A phenylalanine, its aromatic ring flanked by tyrosines and a histidine, distinguishes this site on the HTH-type transcriptional regulator ImmR from Eubacteriales. Several acidic side chains lie alongside. The binder is a helical miniprotein of 82 residues.

Target sequence: MIKMYKRIRDLREDHDLSQEQLAEYLHISQSTYSRYESGYLDIPSAVLIALSQFYKVSVDYLLGLTD

Starting binder: SDEDRERRRREIREPMLRALIETLLLMLEDGDLSKEDEREIKRLIARIREKLEEGDPTKEDVEEIFERYREIRRRIEERRNQ

Here is the predicted structure of the unmutated complex.
């Protein structure tokens, strides 16, 4: 789980995206996205699927189950 | 490679701008807006569509558009709190 949060943050920063920009894409508030990215709230599967499609990476990669 | 990273950066900008258009259209449908708010939202939609039509929006294009969006949202919130 810690690998997932680091991977998701790294993907966003590597794409030069702010949390606000990504939150708007996901149709959620910036504060909600921040809580997902920090691990304060569990990330819903629908959000993981949306991130997988957005970044064109597998959900397994996002979860840290593959490299 | 640096080329792959930059390509990925460019590829996500169009989906992001299209998603913002969807948000702006929903704000117009909400119907609790002044005429000035409606005009500003419509102008922003037109600017986003122009950037998408030109192709290859830059990081700076996206930042400018989101700054305008934040300002519109803030003004609407201020009016609703009066």
């Amino acid at each position: 789980m810690i690998k997932m949060y680091k991977r998701i943050r790294d993907l966003r920063e590597d794409h030069d995206l702010s949390q606000e920009q990504l939150a708007e894409y996901l149709h959620i508030s910036q504060s909600t996205y921040s809580r997902y990215e920090s691990g304060y709230l569990d990330i819903p599967s629908a959000v993981l699927i949306a991130l997988s499609q957005f970044y064109k990476v597998s959900v397994d990669y996002l979860l840290g189950l593959t490299d | 490679s640096d080329e792959d990273r930059e390509r990925r950066r460019r590829e996500i900008r169009e989906p992001m701008l299209r998603a913002l258009i969807e948000t702006l259209l929903l704000m117009l449908e909400d119907g609790d807006l002044s005429k000035e708010d409606e005009r500003e939202i419509k102008r922003l939609i037109a600017r986003i569509r122009e950037k998408l039509e030109e192709g290859d929006p830059t990081k700076e294009d996206v930042e400018e558009i989101f700054e305008r969006y934040r300002e519109i949202r803030r003004r609407i919130e201020e009016r609703r709190n009066q």

All structures and binding effects here are computed predictions, not laboratory measurements.

At the start, the binder's first helix lays R9, I12, M16 and A19 across a target surface that includes H15, Y25 and F54. Its third helix brings K59, F66, Y69, R70 and R73 to target D16, E20, Q21 and E24. Each round modifies the parent, meaning the best design so far.

Round 1. What happens when the binder takes R8→D in the first helix and K59→R in the third?

Result: Predicted binding is greatly reduced. In the parent, R8 grazes target H15 and K59 rests against target D16, whereas the variant cannot be placed reliably. A new carboxylate near target D14 may be repelled, but the effects of the two substitutions cannot be separated.

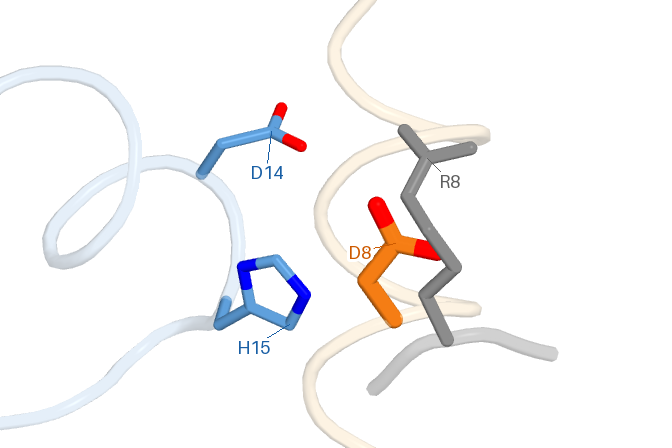
R8→D is overlaid on the parent's pose near target D14 and H15, with the old side chain gray, the new one orange and target residues blue. Throughout, dashed lines are the polar contacts of just the one model drawn; some don't hold up in repeat predictions, and the text doesn't count them.

Round 2. How does the binder fare with Y69→A in the third helix?

Result: It underperforms in silico. Binder Y69 lies against target E24 and hydrogen-bonds to it. Alanine has neither the ring nor the hydroxyl, which plausibly explains why no convincing complex emerges.

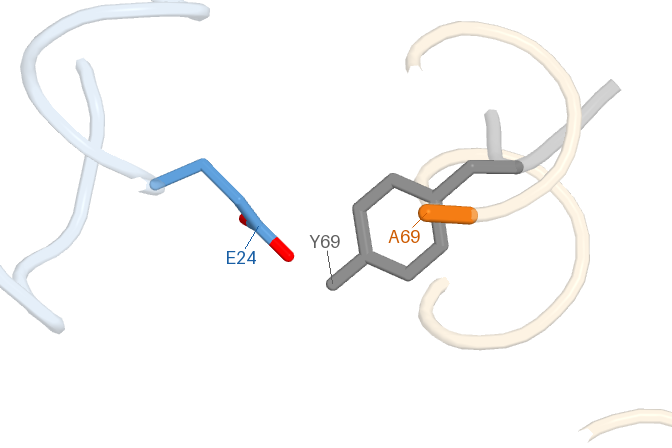
Binder Y69→A is shown beside target E24.

Round 3. What does P15→R in the binder's first helix do?

Result: Predicted binding is improved, and this variant becomes the parent. Proline only brushes target Y25, while arginine hydrogen-bonds to the backbone of target F54 and lies along target K56. Binder I12 also gains contact with target Y55. The added interactions seem to outweigh the nearby positive charge of K56, and removing a proline may also steady the helix.

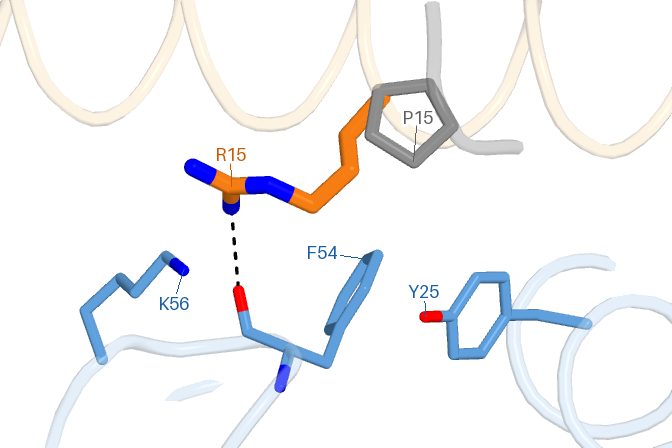
Binder P15→R appears with target Y25, F54 and K56.

Round 4. How does R15→A at the same binder position compare?

Result: It is far inferior by the score. A methyl group cannot reproduce arginine's hydrogen bond to target F54 or its reach toward K56, and the binder's placement becomes uncertain. Alanine suits helices well, so proline removal alone is unlikely to explain round 3.

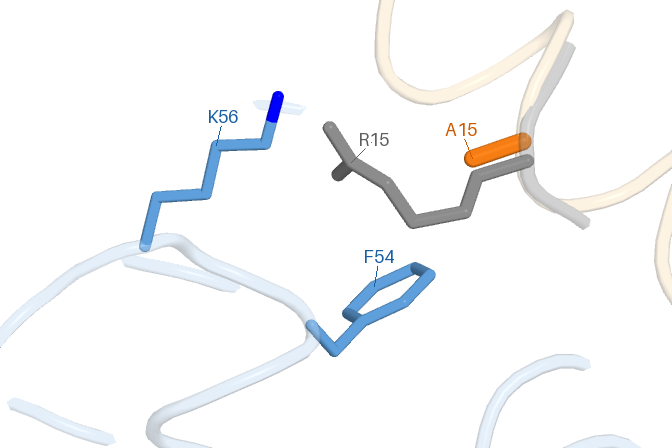
Binder R15→A is drawn near target F54 and K56.

Round 5. What follows from F66→Y in the binder's third helix?

Result: Predicted binding is reduced. Phenylalanine touches both Q21 and E24 of the target, but tyrosine keeps only E24. The added hydroxyl needs room and a polar partner, and may shift the ring away from Q21.

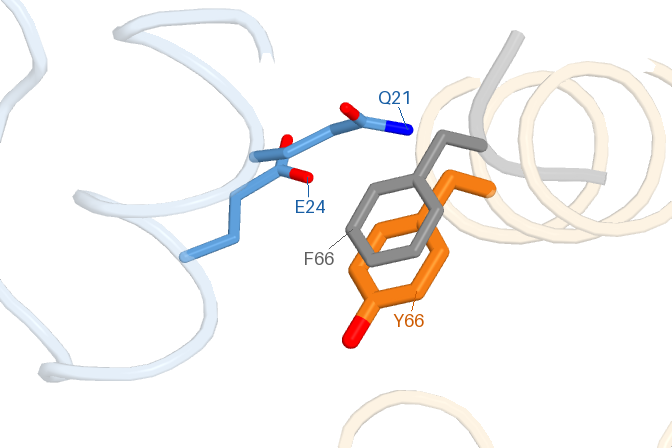
Binder F66→Y is shown with target Q21 and E24.

Round 6. What is the effect of R8→K with I12→H, both in the first helix?

Result: The pair underperforms badly in silico. Binder I12 nestles among target H15, L17, F54 and Y55, while R8 only skims H15. The variant has no dependable docking position. A polar imidazole may suit this largely hydrophobic patch poorly, though R8→K could also be responsible.

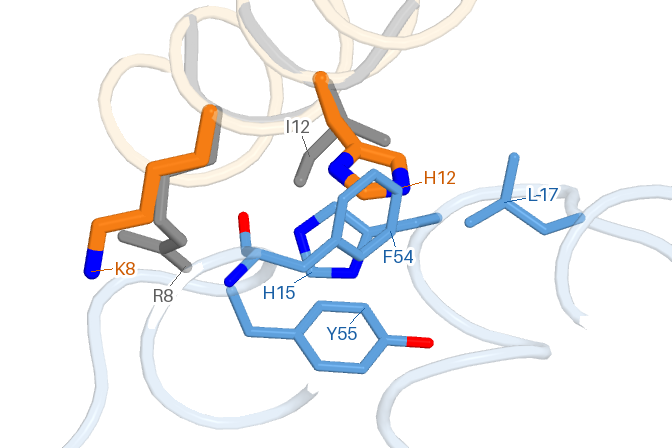
I12→H and R8→K are overlaid on the parent's pose near target H15, L17, F54 and Y55.

Round 7. How does K59→F in the third helix affect the design?

Result: Predicted binding is sharply reduced. Binder K59 leans on target D16, and with phenylalanine the complex is no longer well defined. A flexible, positive side chain probably suits this acidic neighbor better than a rigid nonpolar ring.

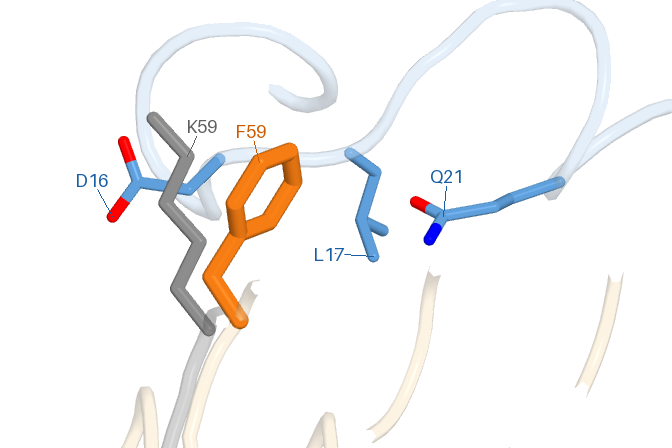
Binder K59→F appears beside target D16, L17 and Q21.

Round 8. What comes of combining R8→K and R9→M in the first helix?

Result: By the score, the variant is far inferior. Binder R9 hydrogen-bonds to the backbone of target D14, presses against H15 and forms a salt bridge with D16. Methionine can replace neither polar interaction, a likely reason that no trustworthy arrangement is found, although the change at the peripheral R8 may contribute.

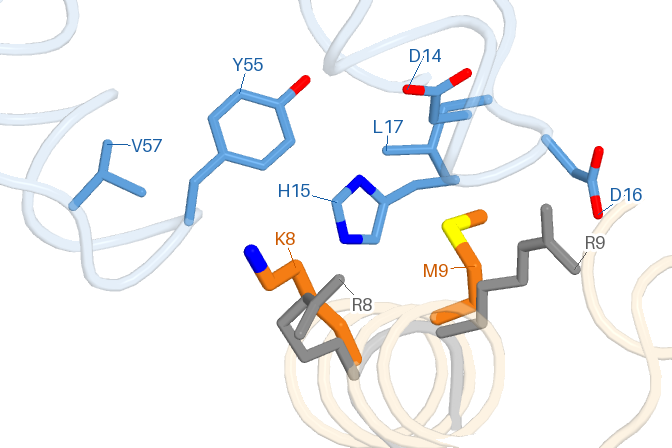
R9→M and R8→K are overlaid on the parent's pose near target D14, H15, D16, L17, Y55 and V57.

Round 9. How do I12→A and R13→G in the first helix perform together?

Result: They underperform in silico. Alanine keeps target H15 and F54 but loses L17 and Y55, and glycine gives up a salt bridge to target D16. Binder R9 also loses its hydrogen bond to target D14. The missing polar links, or a helix loosened by glycine, may matter as much as the smaller side chain at position 12.

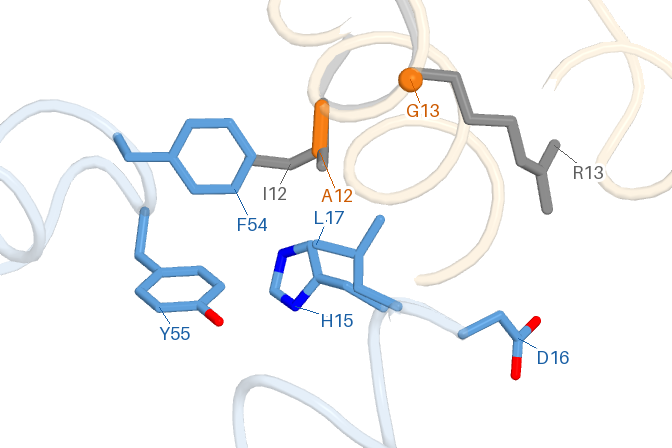
Binder I12→A and R13→G are shown with target H15, D16, L17, F54 and Y55.

Round 10. What happens with R5→I in the first helix and R73→F in the third?

Result: Predicted binding is much reduced. In the parent, R5 hardly reaches target D14, while R73 forms a salt bridge with target E24. The variant's position is unresolved. Removing two positive charges facing an acidic surface is a plausible cause, but neither is tested alone.

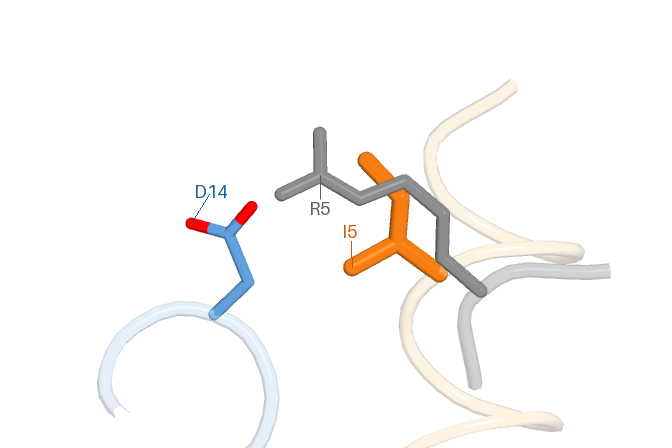
Binder R5→I is drawn beside target D14.

Round 11. How does the binder respond to R15→L in the first helix?

Result: Leucine is inferior by the score. It settles against target Y25 and F54, and binder M16 also picks up Y25, but the hydrogen bond to target F54 and the contact with K56 disappear. The new nonpolar contacts apparently do not repay that loss here.

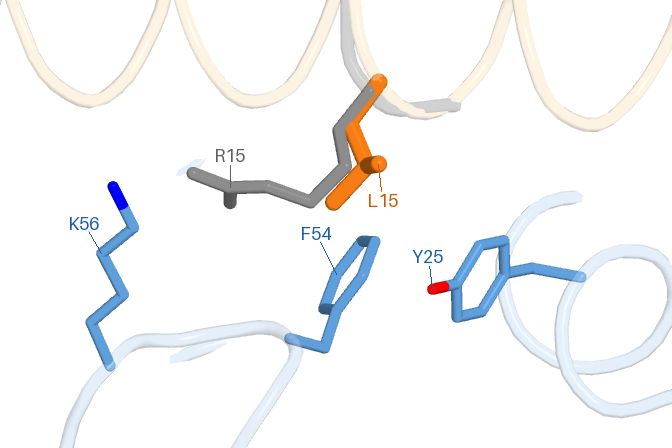
Binder R15→L appears with target Y25, F54 and K56.

Round 12. What about R15→V together with its binder neighbor M16→V?

Result: Predicted binding is essentially unchanged, and the parent stays. Binder V15 trades arginine's interactions for nonpolar contact with target Y25 and F54. Where M16 fits against target L17, Q21 and F54, V16 only grazes L17 and Q21, and binder I12 loses target Y55. However, binder L20 and T23 now meet target E24, T23 with a hydrogen bond. These gains may offset the losses.

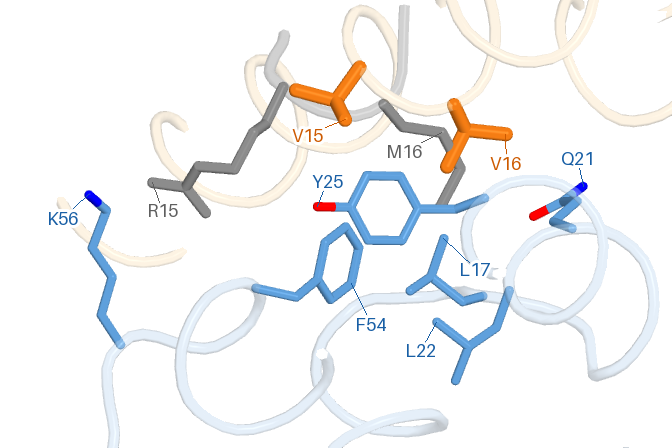
Binder M16→V and R15→V are shown with target L17, Q21, L22, Y25, F54 and K56.

Round 13. What does R8→L in the first helix do on its own?

Result: It underperforms severely in silico. Binder R8 makes only glancing contact with target H15, yet the variant cannot be docked with confidence. The contacts do not explain this, which makes it harder to blame the accompanying substitutions in rounds 1, 6 and 8.

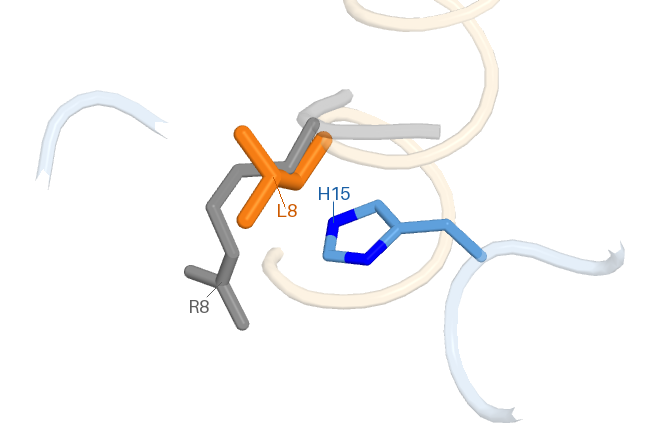
Binder R8→L is drawn next to target H15.

Round 14. How does R9→A in the first helix fare alongside V62→F in the third?

Result: The combination is far inferior by the score. Alanine removes the side chain that engages target D14, H15 and D16, while phenylalanine adds bulk where binder V62 just reaches target Q21. No clear binding mode remains, perhaps through lost polar bonds, crowding or both.

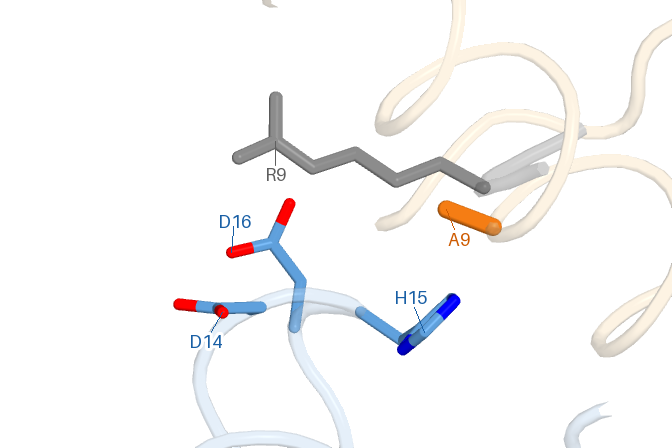
Binder R9→A appears with target D14, H15 and D16.

Round 15. What is the effect of A19→L in the first helix?

Result: Predicted binding is strongly reduced. The methyl group of binder A19 sits against target Y25, and the leucine variant finds no reliable fit. There is probably too little room for a larger side chain.

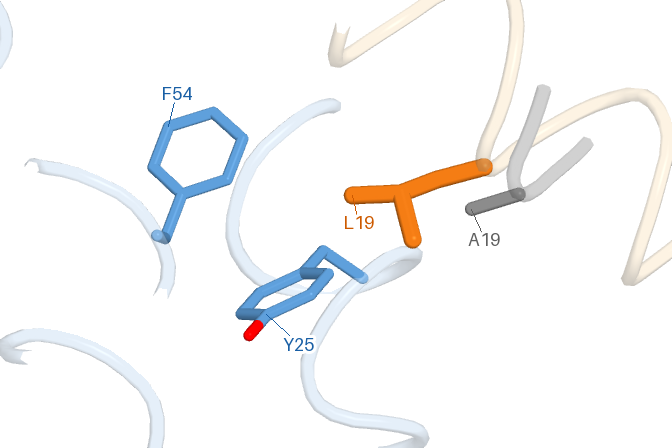
Binder A19→L is shown near target Y25 and F54.

Round 16. How does I12→V in the first helix compare with the parent?

Result: It outperforms the parent in silico and is carried forward. Valine retains target H15 and F54 while giving up L17 and Y55. Alanine keeps the same partners in round 9, so contacts alone do not explain the gain. A slightly smaller branched hydrophobe may simply fit more comfortably.

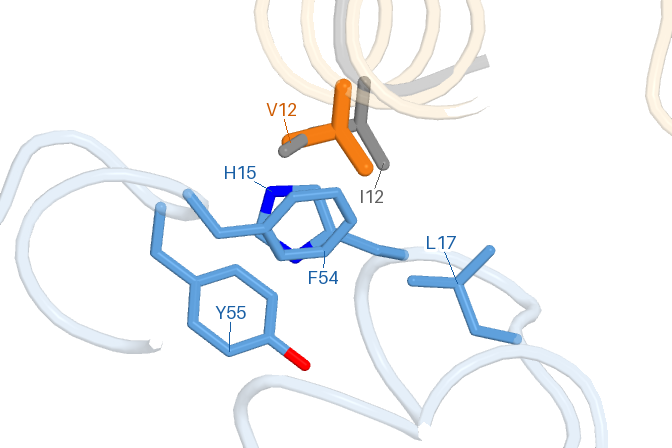
Binder I12→V is drawn among target H15, L17, F54 and Y55.

Round 17. What follows from M16→F in the first helix with E63→K in the third?

Result: The variant is far superior by the score, and both substitutions are kept. Like methionine, binder F16 contacts target Q21 and F54, but it exchanges L17 for Y25. Binder V12 gains target Y55 and binder F66 gains target E20, while binder R13 loses its salt bridge to target D16. Binder position 63 only brushes target Q21, before and after. Aromatic packing may drive the gain, but the charge reversal could also help near this acidic surface.

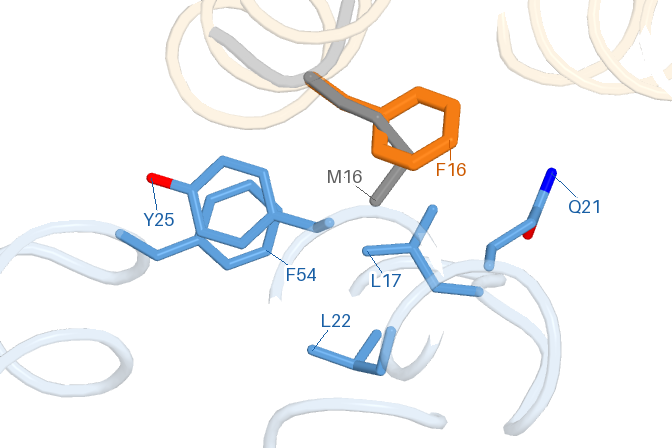
Binder M16→F appears with target L17, Q21, L22, Y25 and F54.

The best design overall carries I12→V, P15→R, M16→F and E63→K. Its predicted binding is greatly improved over the start, and its interface is modelled with confidence.

Final binder: SDEDRERRRREVRERFLRALIETLLLMLEDGDLSKEDEREIKRLIARIREKLEEGDPTKEDVKEIFERYREIRRRIEERRNQ

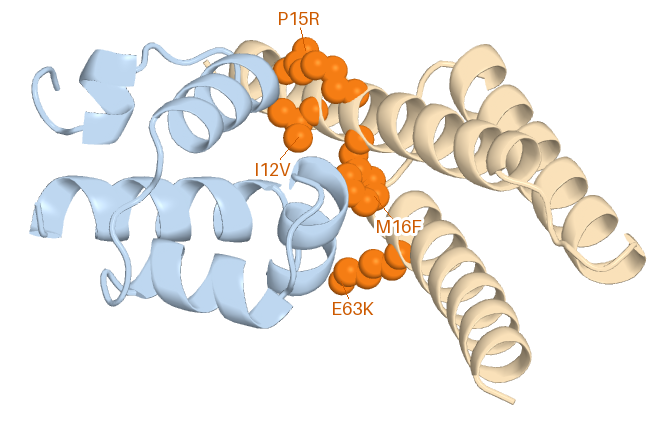
The whole final complex is shown with the target pale blue, the binder pale orange and side chains that differ from the start as orange spheres.

Along the binder's first helix, the predictions favor carefully sized hydrophobes: valine at 12 against target H15, F54 and Y55, and alanine at 19 against target Y25. Phenylalanine at 16, tested only with lysine at 63, meets target Q21, Y25 and F54. Arginines at binder positions 9 and 15 add hydrogen bonds to the target backbone at D14 and F54.

Along the third helix, they favor side chains that complement the acidic stretch: binder K59 against target D16, binder F66 across target E20, Q21 and E24, and binder Y69 hydrogen-bonded to target E24. Binder R70, never varied, forms a salt bridge with target E20.

They disfavor bulk at binder position 19, a hydroxyl on the ring at 66, phenylalanine at 59, alanine at 69, and alanine or leucine at 15. Removing positive residues facing the target is generally costly in these predictions, even for binder R8, whose modelled contact is slight.